A tryptophan on a loop of the target, (R)-mandelonitrile lyase from Granulicella tundricola, is the landmark of this binding site. Its indole offers a broad nonpolar face and a hydrogen-bond donor to a 71-residue, two-helix minibinder. All structures and outcomes here come from computation, not measurement.

Target sequence: MEIKRVGSQASGKGPADWFTGTVRIDPLFQAPDPALVAGASVTFEPGARTAWHTHPLGQTLIVTAGCGWAQREGGAVEEIHPGDVVWFSPGEKHWHGAAPTTAMTHLAIQERLDGKAVDWMEHVTDEQYRR

Starting binder: SAEFRRAVEAEMAVLRPERRPLERRLRALERAIREEGDDSPENRRARAVLRRQVRASMDKFDAVASLIFPL

Co-folded model of the target and the binder:
């Protein structure tokens, strides 16, 4: 049994390469071998969001605070709230972030396949974000 | 560890500036081809090369950043 104590892991600024706007990443866990699962808490300032991306084994989001927006390629922008659980299937191109006026925090949980948990793609334009 | 995190962040800081000039050149070339009608075989080849260079730089950055951001 391993306990990761609150405040024991440094927060980081989400790199502009993966995000638009201001994002804070709070690492939660990286399972030791042979497990391949890892998780973080991610906080988006209003209007901030990920680039378009996929996960080879999918991704689970659990919204914990604020008001979020999420969209799969070819779908509508969906609003997500604290307590919601979002599942993105393997290879499903998507983005997620905060609504325009309200910050959002979610947990993100995904697995590595061949050393890779994510494929980052293009940034979400303001036009795409506000559609 | 804090040392490891700083080493990873230092590498990220080197990789990001290396990619920015390539991205700017690619955007300018794509505009010339699409919006200004400068769609020559030479320009299409240059676009392909720049796209590969930008992708390779992104892949390096993603591998390094993933060492400290479990996303």
């Amino acid at each position: 049994m391993e306990i990761k104590r609150v405040g024991s892991q440094a927060s980081g600024k989400g790199p502009a390469d993966w995000f638009t706007g201001t994002v804070r990443i709070d690492p939660l866990f990286q399972a030791p071998d042979p497990a391949l699962v890892a998780g973080a808490s991610v906080t988006f300032e209003p209007g901030a969001r990920t680039a378009w991306h996929t996960h080879p084994l999918g991704q689970t989001l659990i919204v914990t605070a604020g008001c979020g927006w999420a969209q799969r390629e070819g779908g509508a922008v969906e609003e997500i709230h604290p307590g919601d659980v979002v599942w993105f299937s393997p290879g499903e191109k998507h983005w997620h972030g905060a609504a325009p006026t309200t910050a959002m925090t979610h947990l993100a949980i995904q697995e590595r396949l061949d050393g890779k948990a994510v494929d980052w793609m293009e940034h979400v334009t303001d036009e795409q974000y506000r559609r | 560890s804090a040392e490891f995190r700083r080493a990873v962040e230092a590498e990220m800081a080197v990789l990001r500036p290396e990619r920015r000039p390539l991205e700017r050149r690619l955007r300018a070339l794509e505009r010339a081809i699409r919006e200004e009608g400068d769609d020559s075989p030479e320009n299409r080849r240059a676009r392909a090369v720049l796209r590969r260079q930008v992708r390779a730089s992104m892949d390096k950055f993603d591998a390094v950043a993933s060492l400290i951001f479990p996303l």

That tryptophan is target Trp18, and binder Phe61, Asp62, Ala65, Phe69 and Leu71 gather around it. Next door, target Asp17 forms salt bridges with binder Arg16 and Arg19. Every swap below is in the binder, and each mutant is built on the running best, initially the starting design.

In the p.Met12Leu + p.Arg19Lys + p.Ile68Met + p.Phe69Asn mutant, predicted recognition of the target is far poorer. Phe69, in the binder's tail loop, ordinarily lies against target Gly12, Pro15, Trp18 and Ile25. A small polar amide seems ill suited to that surface, but the mutant cannot be placed reliably, and the four swaps cannot be separated.

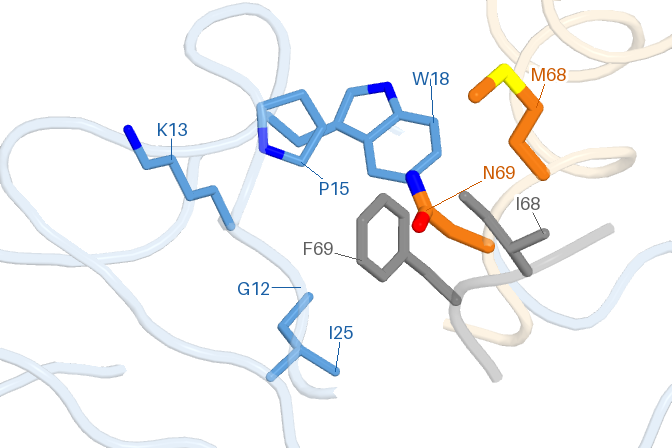
The p.Phe69Asn and p.Ile68Met swaps appear with target Gly12, Lys13, Pro15, Trp18 and Ile25, with old side chains gray, new ones orange and target residues blue. Each close-up shows one of several predicted models, with close polar atoms joined by dashes; the text goes by what most predictions agree on, which may be fewer bonds.

My guess from the modelling is that p.Met12Leu + p.Phe61His + p.Pro70Leu + p.Leu71Gly greatly weakens binding. Beforehand, binder Phe61 in the second helix covers target Pro15, Asp17 and Trp18, while the tail's Leu71 meets target Trp18, Phe19 and Ile25. Losing nonpolar bulk around the indole is a plausible cause, though there is no dependable new pose to inspect.

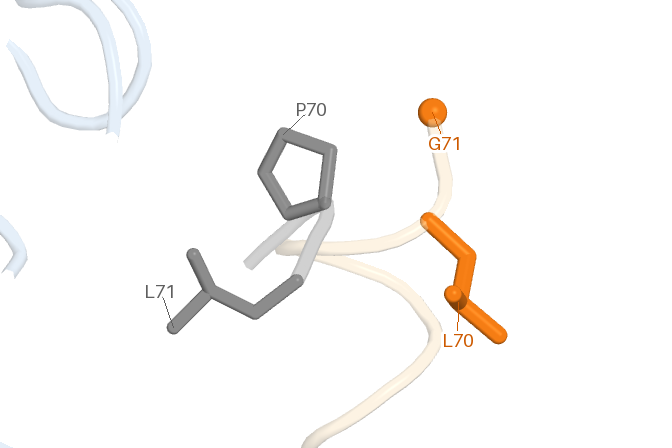
The p.Leu71Gly and p.Pro70Leu swaps are shown with the old binder laid onto the new pose.

The binder bearing p.Phe69Pro is predicted to fall far below the running best. Its placement is uncertain, and this time a single swap is responsible. Proline removes the aromatic ring from target Pro15 and Trp18 and restricts the tail's backbone, and either change could matter.

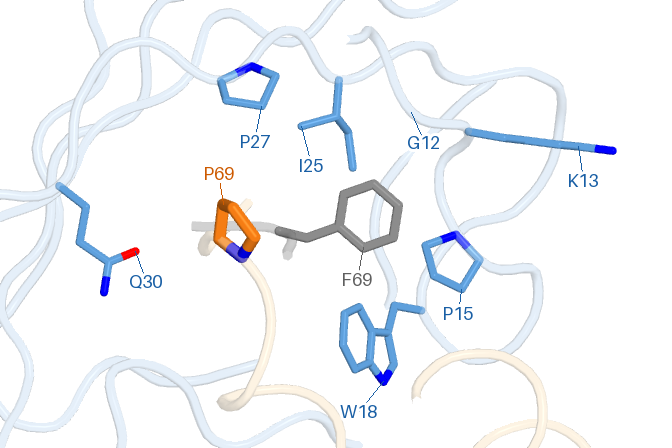
The p.Phe69Pro swap is drawn with target residues including Gly12, Pro15, Trp18 and Ile25.

In the p.Pro70Gln mutant, modelled recognition is poorer. Like proline, glutamine rests on target Pro27 and hydrogen-bonds through its backbone to target Gln110. It even adds hydrogen bonds to the backbone of target Leu28 and Phe29, although binder Asp62 loses touch with target Trp120. Proline's rigidity may be worth more to the tail than extra bonds.

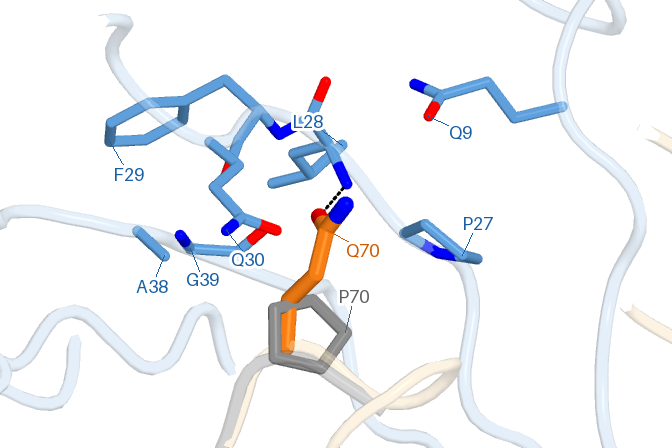
The p.Pro70Gln swap appears beside target residues including Pro27, Leu28, Phe29 and Gln30.

I expect p.Met12Phe + p.Arg19Lys + p.Asp62Met + p.Phe69Tyr to weaken binding severely. Methionine cannot match the hydrogen bond from binder Asp62 to target Trp18, and tyrosine brings a hydroxyl to a largely nonpolar patch. With no trustworthy pose and four simultaneous swaps, these remain suspicions.

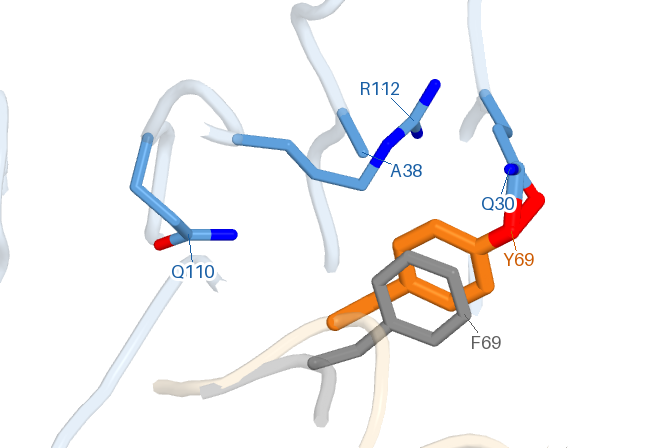
The p.Phe69Tyr swap is shown with target Gln30, Ala38, Gln110 and Arg112, the old binder laid onto the new pose.

The binder bearing p.Asp62Thr is predicted to outperform the running best. At this second-helix position, aspartate hydrogen-bonds to target Trp18 and touches target Trp120, whereas threonine nestles against both. A neutral side chain with a methyl group probably suits two indoles better than a carboxylate, which is costly to shield from water. The swap is carried forward.

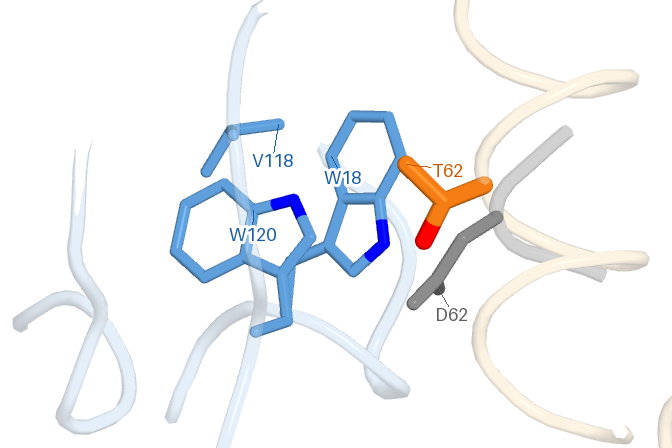
The p.Asp62Thr swap is drawn with target Trp18, Val118 and Trp120.

In the p.Arg5Val + p.Met12Val + p.Met58Tyr + p.Phe69Leu mutant, computed recognition is far poorer. In the running best, binder Met12 leans on target Pro15 and binder Met58 on target Trp120. Both are reshaped just as position 69 loses its ring, and no reliable complex emerges to show which change matters.

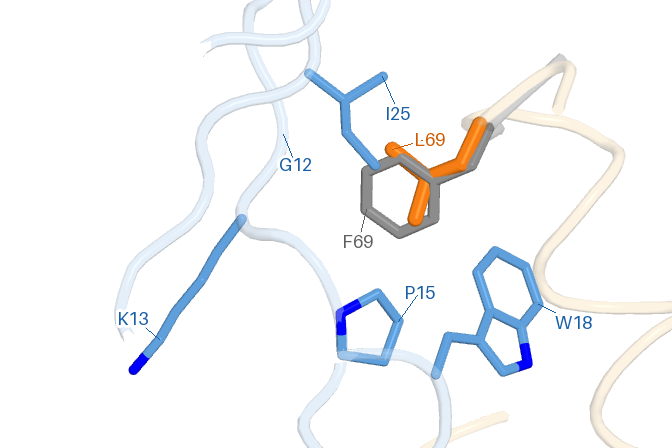
The p.Phe69Leu swap appears with target Gly12, Lys13, Pro15, Trp18 and Ile25.

The prediction is that p.Phe69Thr weakens binding. Threonine still reaches target Trp18 and Ile25 but gives up Gly12 and Pro15, and a new contact between binder Arg55 and target Met121 does not compensate. Phenylalanine's value seems to lie in spanning the whole patch.

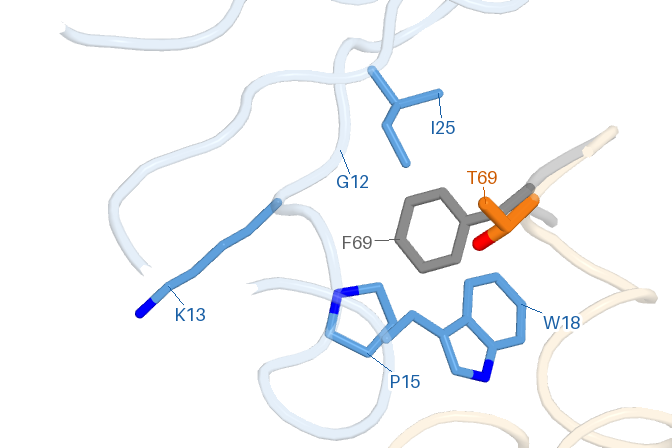
The p.Phe69Thr swap is shown with target Gly12, Lys13, Pro15, Trp18 and Ile25.

The binder bearing p.Ile68Gln slightly underperforms the running best in the prediction. Both side chains, at the end of the second helix, only graze target Pro27, so the contacts do not explain the dip.

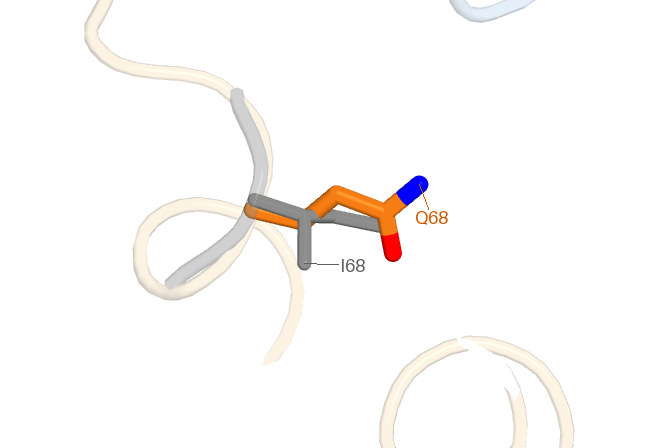
The p.Ile68Gln swap appears with no target residue near enough to draw.

In the p.Pro70Gly mutant, predicted recognition is far poorer. The contact with target Pro27 and the backbone hydrogen bond to target Gln110 both disappear, and binder Leu71 trades target Phe19 for Ala40. As with glutamine, a more flexible backbone may unsettle the tail, and glycine has no side chain to offer in return.

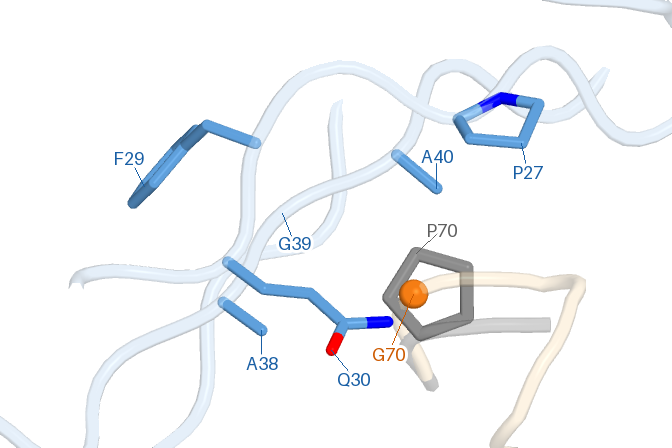
The p.Pro70Gly swap is drawn with target Pro27, Phe29, Gln30, Ala38, Gly39 and Ala40.

My guess from the modelling is that p.Arg16Ser strengthens binding. This first-helix position exchanges packing and a salt bridge with target Asp17 for a hydrogen bond to the same residue. Binder Arg19 already supplies a countercharge, so a compact hydroxyl may serve better than a second long, flexible cation. Ser16 joins Thr62 in the running best.

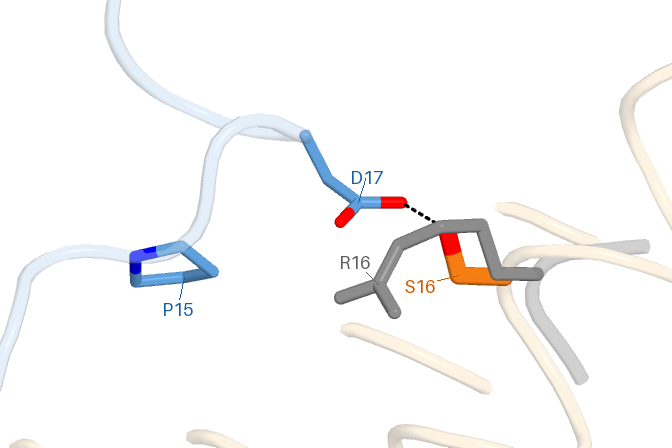
The p.Arg16Ser swap appears beside target Pro15 and Asp17.

The binder bearing p.Arg19His is predicted to underperform the running best. Histidine touches target Asp17 and hydrogen-bonds to it, but the salt bridge is gone, as is binder Met58's contact with that aspartate. With serine now at 16, a mostly neutral histidine may leave too little positive charge nearby.

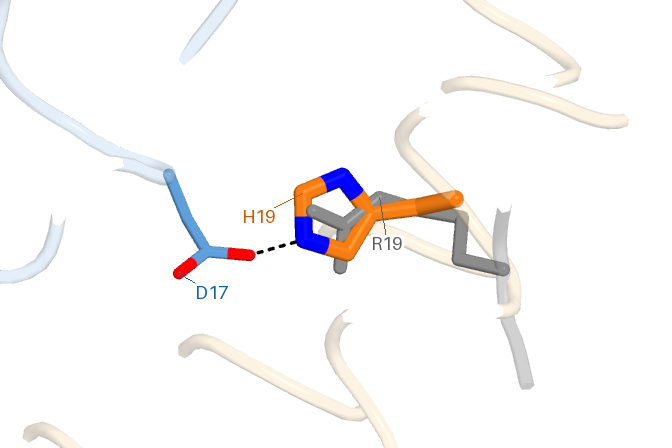
The p.Arg19His swap is shown with target Asp17.

In the p.Val14Lys + p.Arg19Lys + p.Glu23Gln + p.Arg55Lys mutant, modelled recognition is better. Binder Lys19 preserves the salt bridge to target Asp17. In the second helix, Lys55 pairs with target Asp119 despite the nearby like charge of target Lys116, where arginine had no lasting contact. Binder positions 14 and 23 engage nothing consistently, before or after. The new pair or the added net positive charge could help, but no swap is isolated, and all four are carried forward.

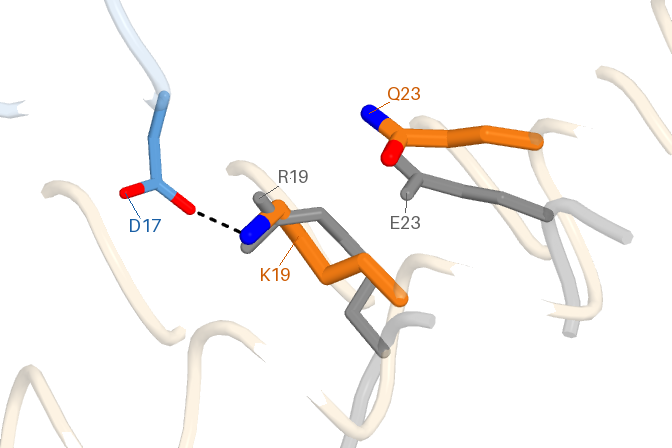
The p.Arg19Lys and p.Glu23Gln swaps are drawn with target Asp17.

I expect p.Lys19Arg + p.Gln23Arg + p.Glu30Asp + p.Ala56Glu to leave binding about unchanged. Binder Arg19 pairs with target Asp17 as lysine does, and binder positions 30 and 56 stay out of the interface. Binder Arg23 gains a hydrogen bond to the backbone of target Met121, while Lys55 loses its bridge to target Asp119. The gain and loss may cancel, and the running best stands.

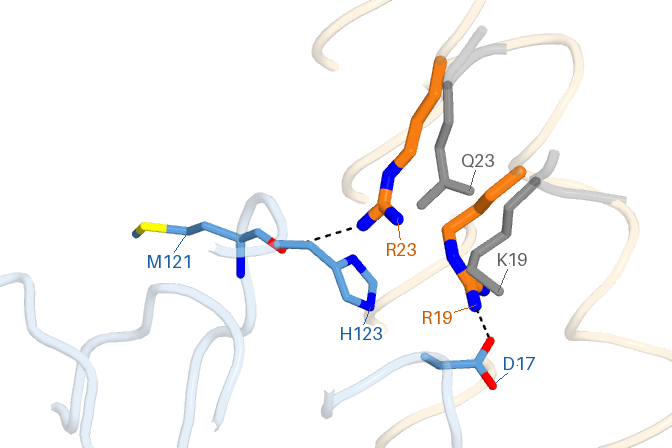
The p.Lys19Arg and p.Gln23Arg swaps appear with target Asp17, Met121 and His123.

The binder bearing p.Arg24Ala is predicted to perform like the running best. Neither side chain at this first-helix position holds on to the target, which fits the neutral result. The swap is not kept.

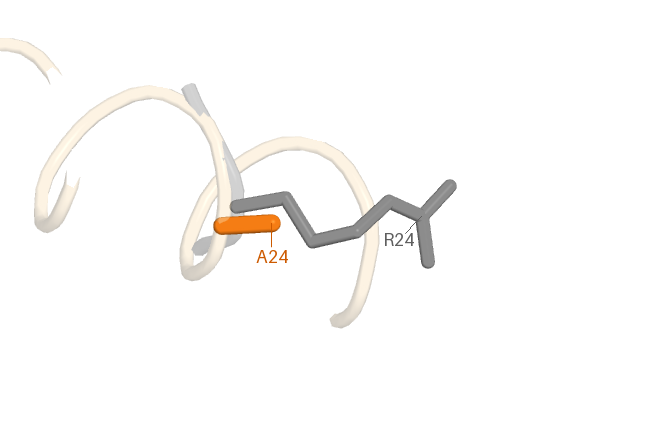
The p.Arg24Ala swap is shown with no target residue within drawing range.

In the p.Leu15Tyr mutant, computed recognition is intact but no better. Neither residue makes a lasting target contact, yet the first helix's other contacts shift. Binder Glu18 picks up target Asp17 and His123, while binder Met12 leaves target Pro15 and binder Lys19 leaves target Asp17. That salt bridge therefore seems dispensable in some settings. This swap is also set aside.

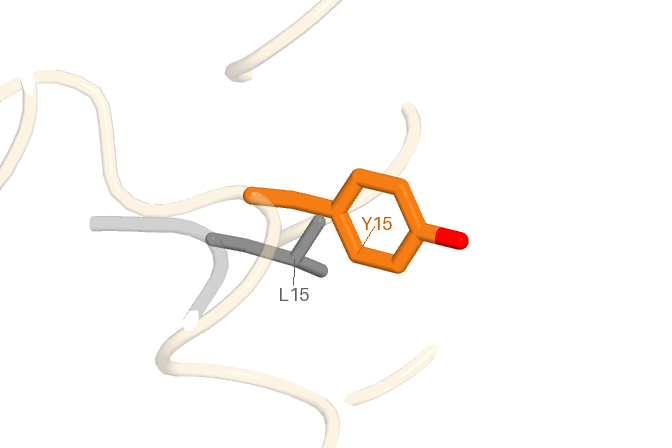
The p.Leu15Tyr swap appears with no target residue close enough to draw.

The overall best design carries p.Val14Lys + p.Arg16Ser + p.Arg19Lys + p.Glu23Gln + p.Arg55Lys + p.Asp62Thr. It is predicted to bind far better than the starting binder, with a confidently modelled interface.

Final binder: SAEFRRAVEAEMAKLSPEKRPLQRRLRALERAIREEGDDSPENRRARAVLRRQVKASMDKFTAVASLIFPL

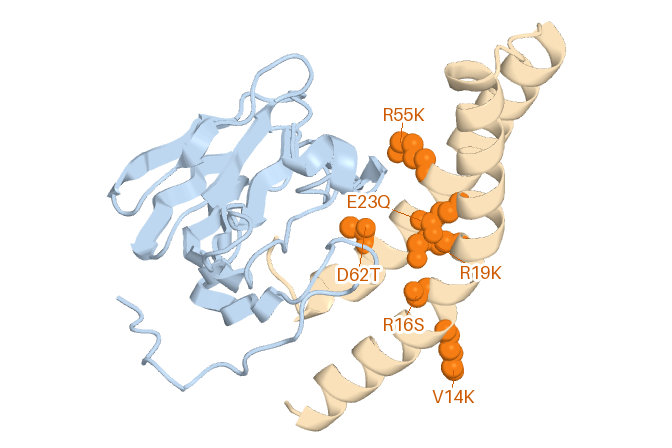
The whole final complex shows the target in pale blue and the binder in pale orange, with side chains that differ from the start as orange spheres.

The predictions favor a largely nonpolar collar around target Trp18, made of binder Phe61, Thr62, Ala65, Phe69 and Leu71. Single swaps support a broad aromatic ring at 69, a small neutral side chain at 62 and a rigid proline at 70, against target Pro27. The case for binder Phe61, Ala65 and Leu71, and for the flanking Met12 and Met58, rests mainly on their contacts.

At the polar edge, they favor a short hydrogen-bond donor at binder position 16 and lysine or arginine at 19, both facing target Asp17, with lysine at 55 a possible help near target Asp119. Binder positions 15 and 24 appear tolerant of change. They argue against a carboxylate between the target's tryptophans, histidine at binder position 19 and, above all, shrinking the binder's Phe69 or loosening its tail at Pro70.